# Designing a minibinder against a DNA repair methyltransferase

The target is methylated-DNA--[protein]-cysteine S-methyltransferase from unclassified Kiritimatiellaceae, possibly just one domain of it.

Target sequence: MKITGFISSSWGRFEYCFSEDRKLRKLRLPFLEHVPSIPFSITQSDLLPLEEYIEKYVKGKASDTFGFELSGTPFQQKVWKELLKIEIGKTMRYAEVAQNIGHPLSYRAVAQACAKNPLPLIVPCHRVVGKSNLGGYAYGIAWKKFLLALEKREKR

The site centres on the target's helix from Ile141 to Arg153, flanked by loops bearing Trp11 and Leu32 to Pro36. The binder has 67 residues and three helices.

Starting design: MSRMDRKVIEHQKKVDKMSREEKLKRLEELEGMERTLVKGGLEPEMAELHMLLIVFIDRIIESLENE

Co-folded model of the target and the binder:
């Protein structure tokens, strides 16, 4: 059974989606100026680890203890799996990600894959930056700069 | 572009024009504001302000480190 809902935090409401096999498939950061419509379907026990993760992440102390899945093209999955290696408080350039996944000229495609990341925070696409600037972010530059700043402070 | 994004961009433009002395003074002011906000409790309506303070402080520190 697919499960969609919200988790409230001091940074706003995160939207989640779990798959029928109870793996986190999608997470959306709060848009304080945008209130999404909520189809409400709840299954309880799979939510607690995600709730704990978000609560601890907001306090700079998160580590995952739950299952998630990355659904995308083989190239997207290579990108997202490489992003998982970027430690909190660290960054990697788009070109470095491209090199590390064996496609050294594909940095624009890496940026596109980052923009399609279904699991922000968990798959840390905010930690991928350009050579001379931070680059874009699916949730805007304020969120990207905030997440990077928060992580420098806490260094989990 | 969101309201938050505009504020972050506008702040960076101001920081780019600041002297070292102005940056240090502003940093102290912003850090004080954040301490006061945290001690007063984090209400939902203060989430945007808290995010902005964290970003603004970081941008000044980054600018000082790159001098």
């Amino acid at each position: 059974m697919k499960i969609t809902g919200f988790i409230s935090s001091s940074w706003g409401r995160f939207e989640y989606c779990f798959s029928e096999d109870r793996k986190l498939r999608k997470l959306r950061l709060p848009f304080l100026e945008h209130v999404p419509s909520i189809p409400f379907s709840i299954t309880q026990s799979d939510l607690l680890p995600l709730e704990e993760y978000i609560e601890k992440y907001v306090k700079g102390k998160a580590s995952d203890t739950f299952g998630f899945e990355l659904s995308g093209t083989p190239f997207q999955q290579k990108v997202w799996k490489e992003l998982l290696k970027i430690e909190i408080g660290k960054t990697m350039r788009y070109a470095e990600v491209a090199q590390n996944i064996g496609h050294p000229l594909s940095y624009r495609a890496v940026a596109q894959a980052c923009a399609k990341n279904p699991l922000p925070l968990i798959v840390p696409c905010h930690r991928v930056v350009g050579k001379s600037n931070l680059g874009g972010y699916a949730y805007g530059i304020a969120w990207k700069k905030f997440l990077l700043a928060l992580e420098k402070r806490e260094k989990r | 572009m969101s309201r938050m994004d505009r504020k972050v961009i506008e702040h960076q433009k101001k920081v780019d024009k600041m002297s070292r002395e102005e940056k240090l003074k502003r940093l102290e002011e912003l850090e004080g504001m954040e301490r006061t906000l945290v001690k007063g409790g984090l209400e939902p309506e203060m989430a945007e302000l808290h995010m902005l303070l964290i970003v603004f402080i970081d941008r000044i520190i980054e600018s000082l480190e790159n001098e």

All structures and binding effects here come from computation, not experiment. Each variant is built on and compared with the template, the best design so far.

## Helix 3 and its neighbours

Is complex formation favoured or disfavoured by E48L with M51K?

Result: Strongly disfavoured, in the prediction, with no reliable pose. In the template, binder Glu48 touches target Leu32, and binder Met51 nestles among target Trp11, Trp143 and Phe146. Burying lysine's charge among those rings is probably costly, though either replacement could be responsible.

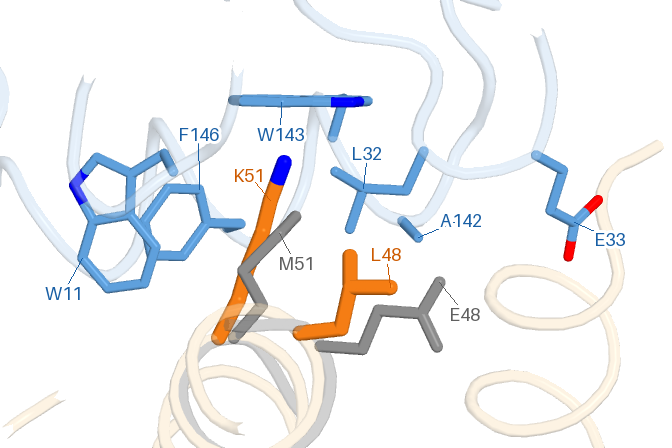
M51K and E48L overlaid on the template's pose near target Trp11, Leu32, Trp143 and Phe146, with old side chains gray, new ones orange and target residues blue. Only one of the repeated predictions is pictured each time, with dashes for its possible hydrogen bonds; the discussion ignores those that don't recur across predictions.

Would E34K with M51W likely compromise the binder's hold?

Result: Yes, the predicted hold is far poorer, and the binder's position becomes uncertain. Lysine puts a like charge where binder Glu34 forms a salt bridge with target Arg153, and tryptophan may be too bulky for Met51's pocket.

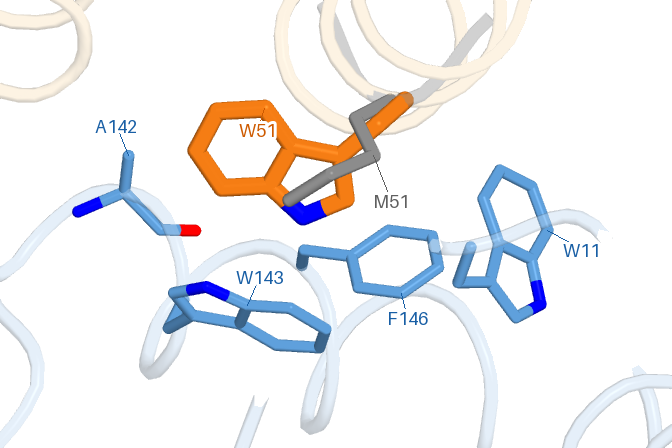
M51W overlaid on the template's pose, with target Trp11, Trp143 and Phe146.

If the E48W variant were made, would it lose grip?

Result: No, its grip is predicted to tighten. Binder position 48 trades contact with target Leu32 for Val35, plausibly because the broad ring reaches further along that loop. Binder Ile9 gains contact with target Ile141, while binder Arg3 loses its salt bridge to target Glu33. This variant becomes the template.

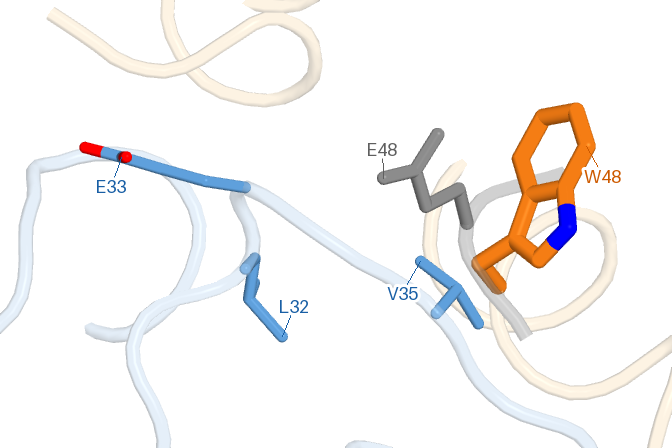
E48W with target Leu32, Glu33 and Val35.

Does W48M weaken the interaction?

Result: Yes, the computed interaction weakens greatly, and no dependable pose emerges. Methionine is hydrophobic too, so binder Trp48 may owe its fit against target Val35 to its flat shape.

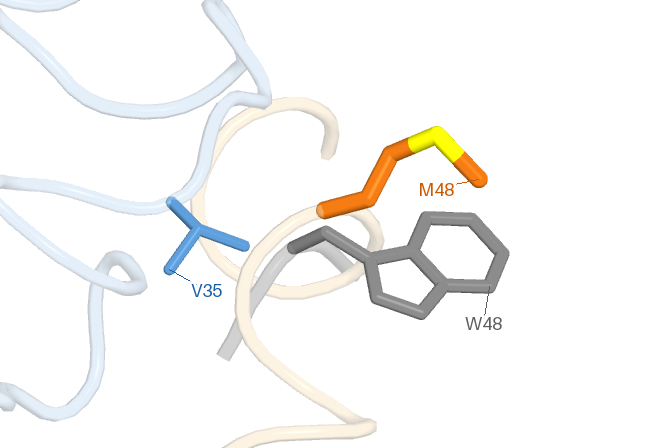
W48M with target Val35.

Is binding lower or higher after S2I with W48I?

Result: Predicted binding is much lower, with no settled placement. The template's Ser2 lies against target Glu33, and its Trp48 against target Val35. Losing the ring could suffice, as W48M suggests, though that leaves unexplained why the original glutamate is tolerated.

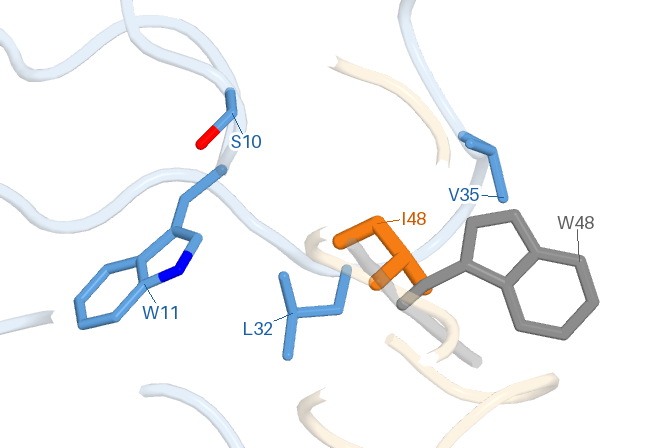
W48I with target Trp11, Leu32 and Val35.

Does A47V with I54Q compromise recognition of the target?

Result: Yes, modelled recognition suffers badly, and docking is uncertain. Binder Ala47 rests on target Trp11, where valine may not fit. Binder Ile54 lies against target Phe146 and Arg153, where glutamine would offer less nonpolar surface.

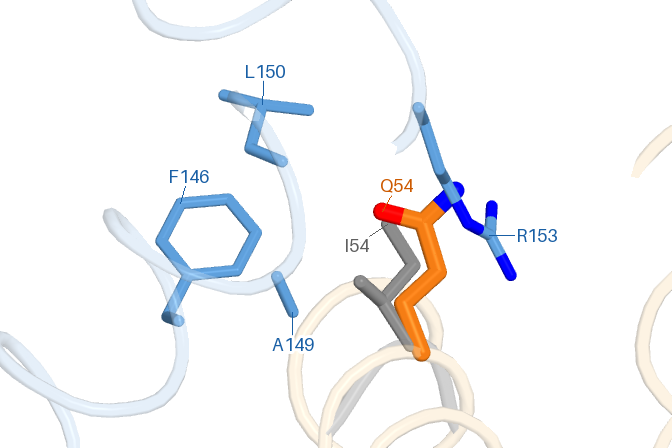
I54Q overlaid on the template's pose, with target Phe146, Leu150 and Arg153.

## Contacts along the target helix

Is complex formation favoured or disfavoured by D5A with P44D?

Result: Heavily disfavoured, as computed, leaving no trustworthy pose. Binder Asp5 touches target Gly140 and hydrogen-bonds to the backbone of Ile141 and Ala142, capping the start of that helix as alanine cannot. Binder Pro44 only grazes target Ser10, but its replacement could alter the binder's loop.

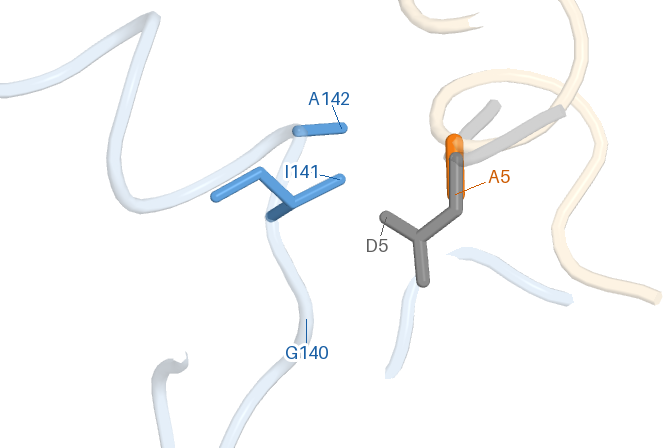
D5A overlaid on the template's pose, with target Gly140, Ile141 and Ala142.

Would I57V likely compromise the binder's hold?

Result: Yes, the hold is expected to loosen. Either side chain at binder position 57 just brushes target Arg153, while binder Ala47 loses contact with target Trp11. The local contacts do not explain the decline.

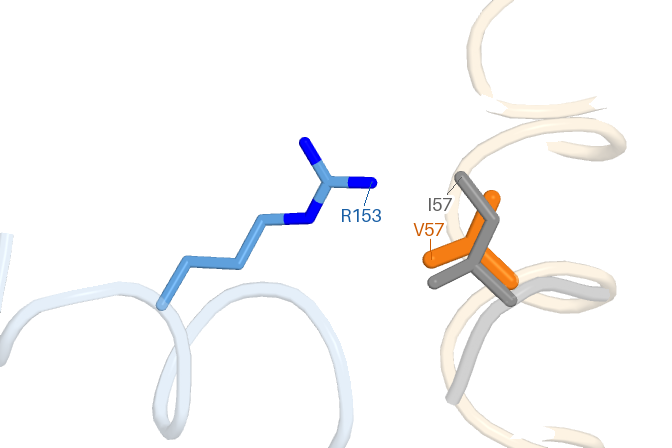
I57V with target Arg153.

If the variant with I54V and V55G were made, would it lose grip?

Result: Yes, its predicted grip loosens sharply, with no credible pose. Binder Ile54 and Val55 both cover target Phe146, and also touch Arg153 and Lys145 respectively. Shrinking both probably leaves a gap, and glycine may destabilise the helix.

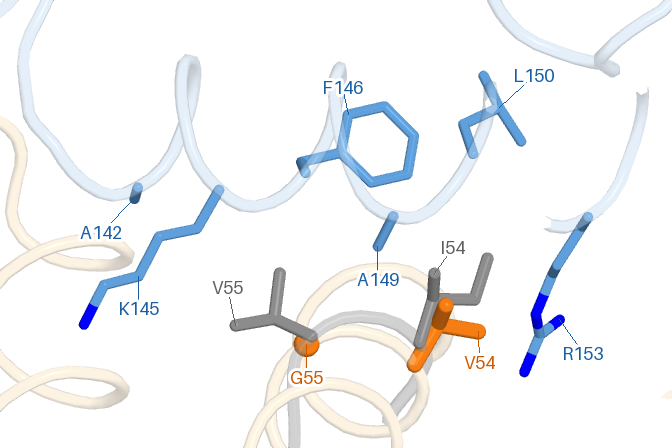
I54V and V55G overlaid on the template's pose, with target Lys145, Phe146 and Arg153.

Does V55K weaken the interaction?

Result: Yes, the modelled interaction is far weaker and cannot be placed reliably. Binder Val55 fits against target Lys145 and Phe146. A long, positive side chain likely suits neither that snug space nor the neighbouring lysine.

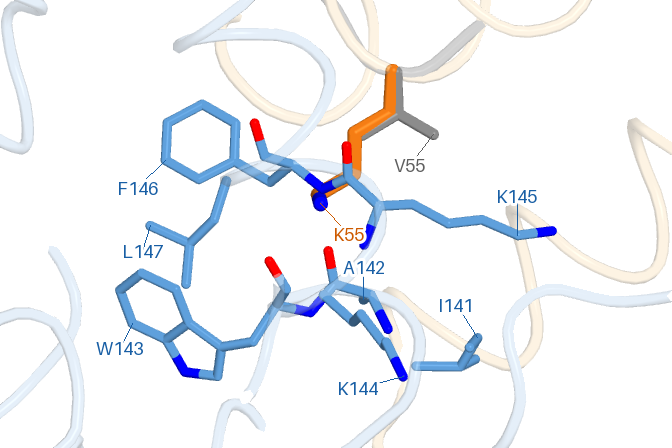
V55K overlaid on the template's pose, with target Ala142, Lys145 and Phe146.

Is binding lower or higher after D5H with I54E?

Result: Far lower, by prediction, and the pose is unresolved. Histidine is unlikely to reproduce binder Asp5's bonds to the backbone of target Ile141 and Ala142. Glutamate at binder position 54 brings charge against target Phe146, despite Arg153 nearby. Either could be at fault.

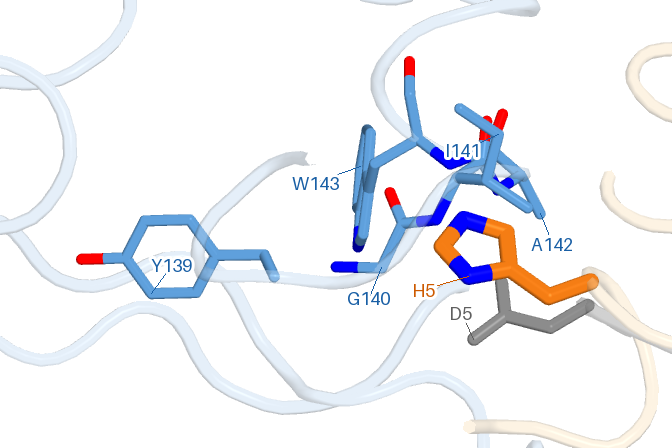
D5H overlaid on the template's pose, with target Gly140, Ile141 and Ala142.

Does D58W with I61Q compromise recognition?

Result: Yes, predicted recognition declines. Binder Trp58 keeps Asp58's contact with target Ala149 and adds Lys145 and Leu148, but forfeits the salt bridge to Lys152. Binder position 61 makes no lasting target contact either way.

Binder Glu62 also loses its bridge to Lys152, and binder Trp48 leaves target Val35. A new hydrogen bond from binder Gln12 to target Lys145, and relief of binder Arg59's like-charge proximity to Lys152, apparently fail to compensate.

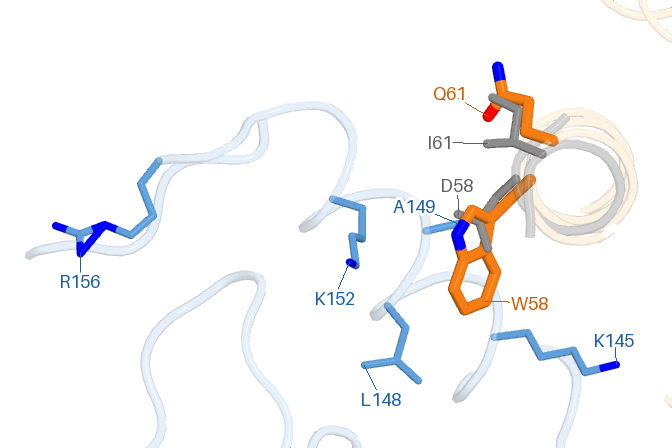
D58W and I61Q with target Lys145, Leu148, Ala149 and Lys152.

## Around target Leu32 and the charged flank

Is complex formation favoured or disfavoured by M4F?

Result: Greatly disfavoured in the model, which finds no convincing pose. Binder Met4 leans on target Leu32, and a rigid ring may not fit where flexible methionine does.

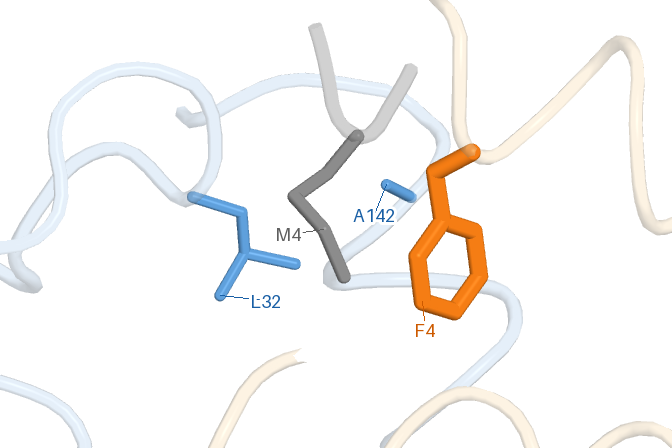
M4F with target Leu32 and Ala142.

Would M4F with M51V likely compromise the binder's hold?

Result: Yes, the computed hold is far poorer, again without a clear pose. Valine probably underfills the space binder Met51 occupies among target Leu32, Ala142, Trp143 and Phe146. However, M4F alone is already very damaging, so valine's effect remains unknown.

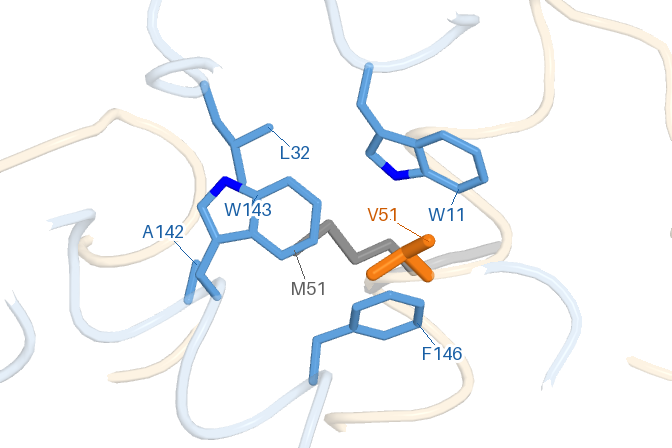
M51V overlaid on the template's pose, with target Leu32, Trp143 and Phe146.

If the E34R variant were made, would it lose grip?

Result: Yes, its grip is predicted to loosen severely, with no firm placement. Binder Glu34's attraction to target Arg153 presumably turns into repulsion, which also fits the earlier variant containing E34K.

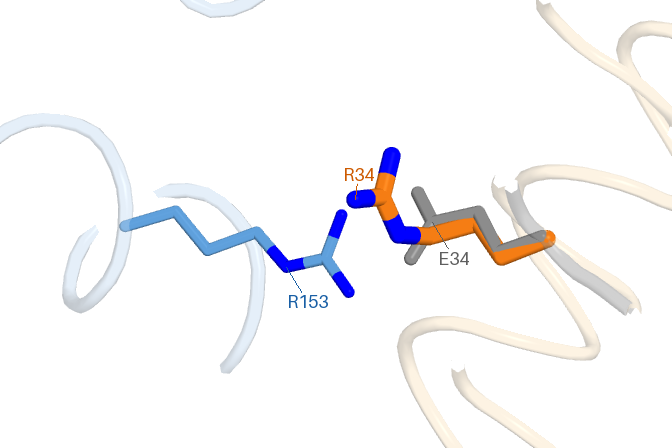
E34R overlaid on the template's pose, with target Arg153.

Does V55S with D58E weaken the interaction?

Result: Yes, drastically in the prediction, and the pose is in doubt. Serine gives up binder Val55's nonpolar cover of target Lys145 and Phe146. Glutamate keeps binder Asp58's charge but may be too long for the same bridge to target Lys152.

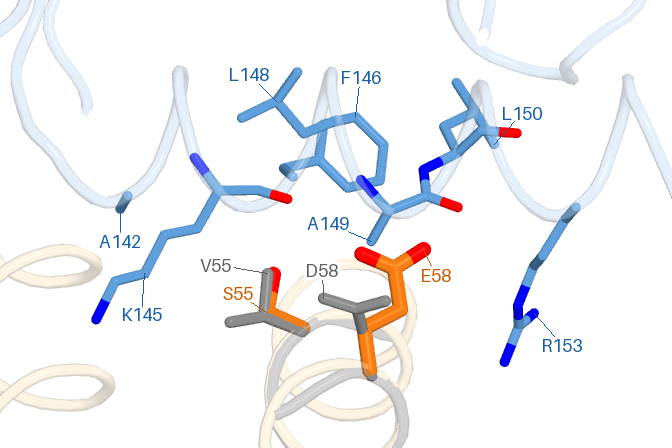
D58E and V55S overlaid on the template's pose, with target Lys145, Phe146 and Ala149.

## The start of helix 3 and the binder's periphery

Is binding lower or higher after E45K with H50Y?

Result: Higher, as predicted. Binder His50 has no persistent target contact in the template, whereas Tyr50 reaches target Phe146. Binder position 45 loses a faint contact with target Ser37. Binder Gln12 gains a hydrogen bond to target Lys145, and binder Arg59 no longer crowds target Lys152. Aromatic packing is a plausible cause, though neither replacement is tested alone. Both join the template.

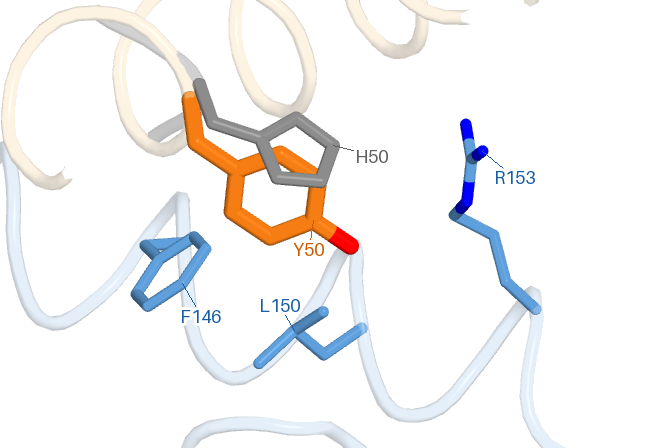
H50Y with target Phe146, Leu150 and Arg153.

Does S2T with A47G compromise recognition?

Result: No, computed recognition improves. Binder Thr2 settles against target Leu32, which Ser2 only skims. Where binder Ala47 rests on target Trp11, Gly47 makes backbone hydrogen bonds to Ser10 and Trp11, perhaps because losing the methyl allows a closer approach.

Binder Arg3 gains packing against target Glu33, while binder Met4 gains a backbone hydrogen bond with target Leu32 and contact with Ala142. The credit cannot be divided, and both replacements are carried forward.

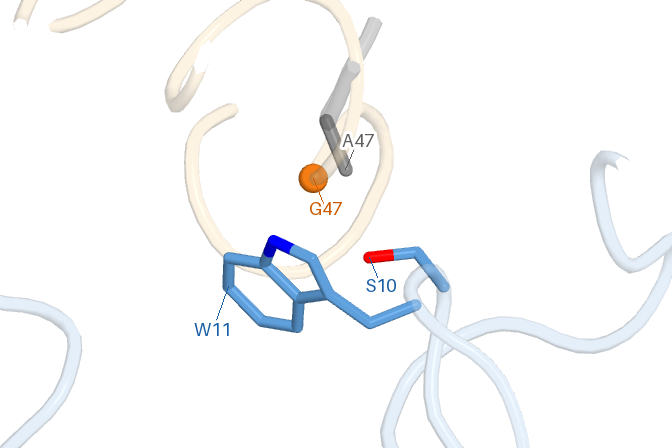
A47G with target Ser10 and Trp11.

Is complex formation favoured or disfavoured by K14Q?

Result: Neither; predicted formation is essentially unaffected. Neither lysine nor glutamine at binder position 14 engages the target steadily, so the template stays as it is.

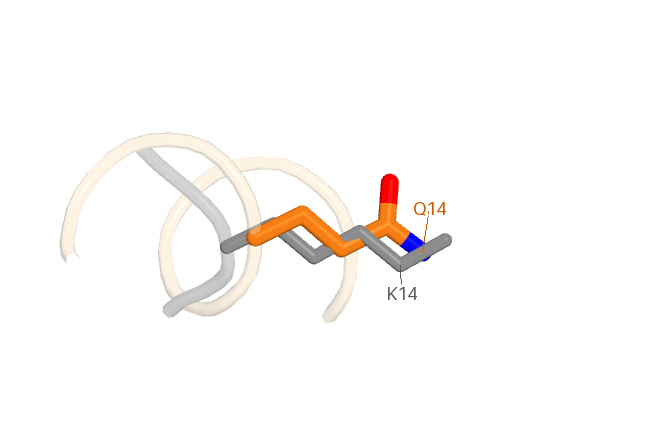
K14Q, with no target residue close enough to draw.

## What this target wants

The best design carries S2T, E45K, A47G, E48W and H50Y. Its predicted binding is far better than the starting design's, with a confidently modelled interface.

Final design: MTRMDRKVIEHQKKVDKMSREEKLKRLEELEGMERTLVKGGLEPKMGWLYMLLIVFIDRIIESLENE

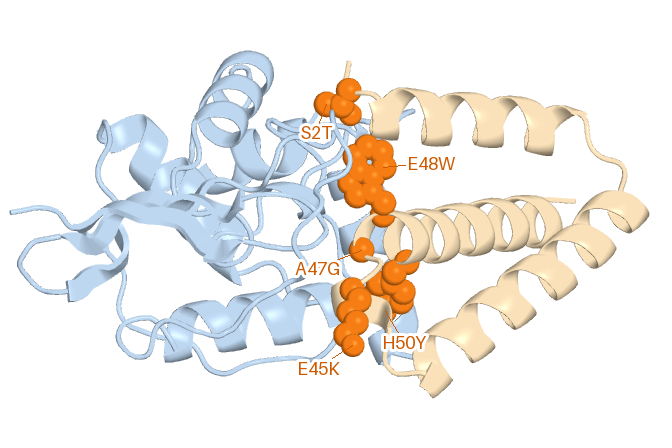
The final complex, with the target pale blue, the binder pale orange and side chains that differ from the start as orange spheres.

The predictions favour a nonpolar core on binder helix 3. Met51 sits among target Trp11, Trp143 and Phe146, while Tyr50, Ile54 and Val55 surround Phe146. Binder Trp48 now spans target Trp11 and Leu32 to Val35, and Gly47 bonds to the Ser10–Trp11 loop. On helix 1, the favoured design keeps flexible Met4 against target Leu32 and Asp5 capping the target helix. Acidic binder residues suit the positive flank: Glu34 for target Arg153, and Asp58 and Glu62 for target Lys152.

The clearest things to avoid, according to the predictions, are positive charge at binder position 34 or 55, phenylalanine at 4, methionine in place of Trp48, and shortening Ile57. Replacements at 5, 51, 54 and 58 also fare poorly, but only in pairs, so those preferences are less certain.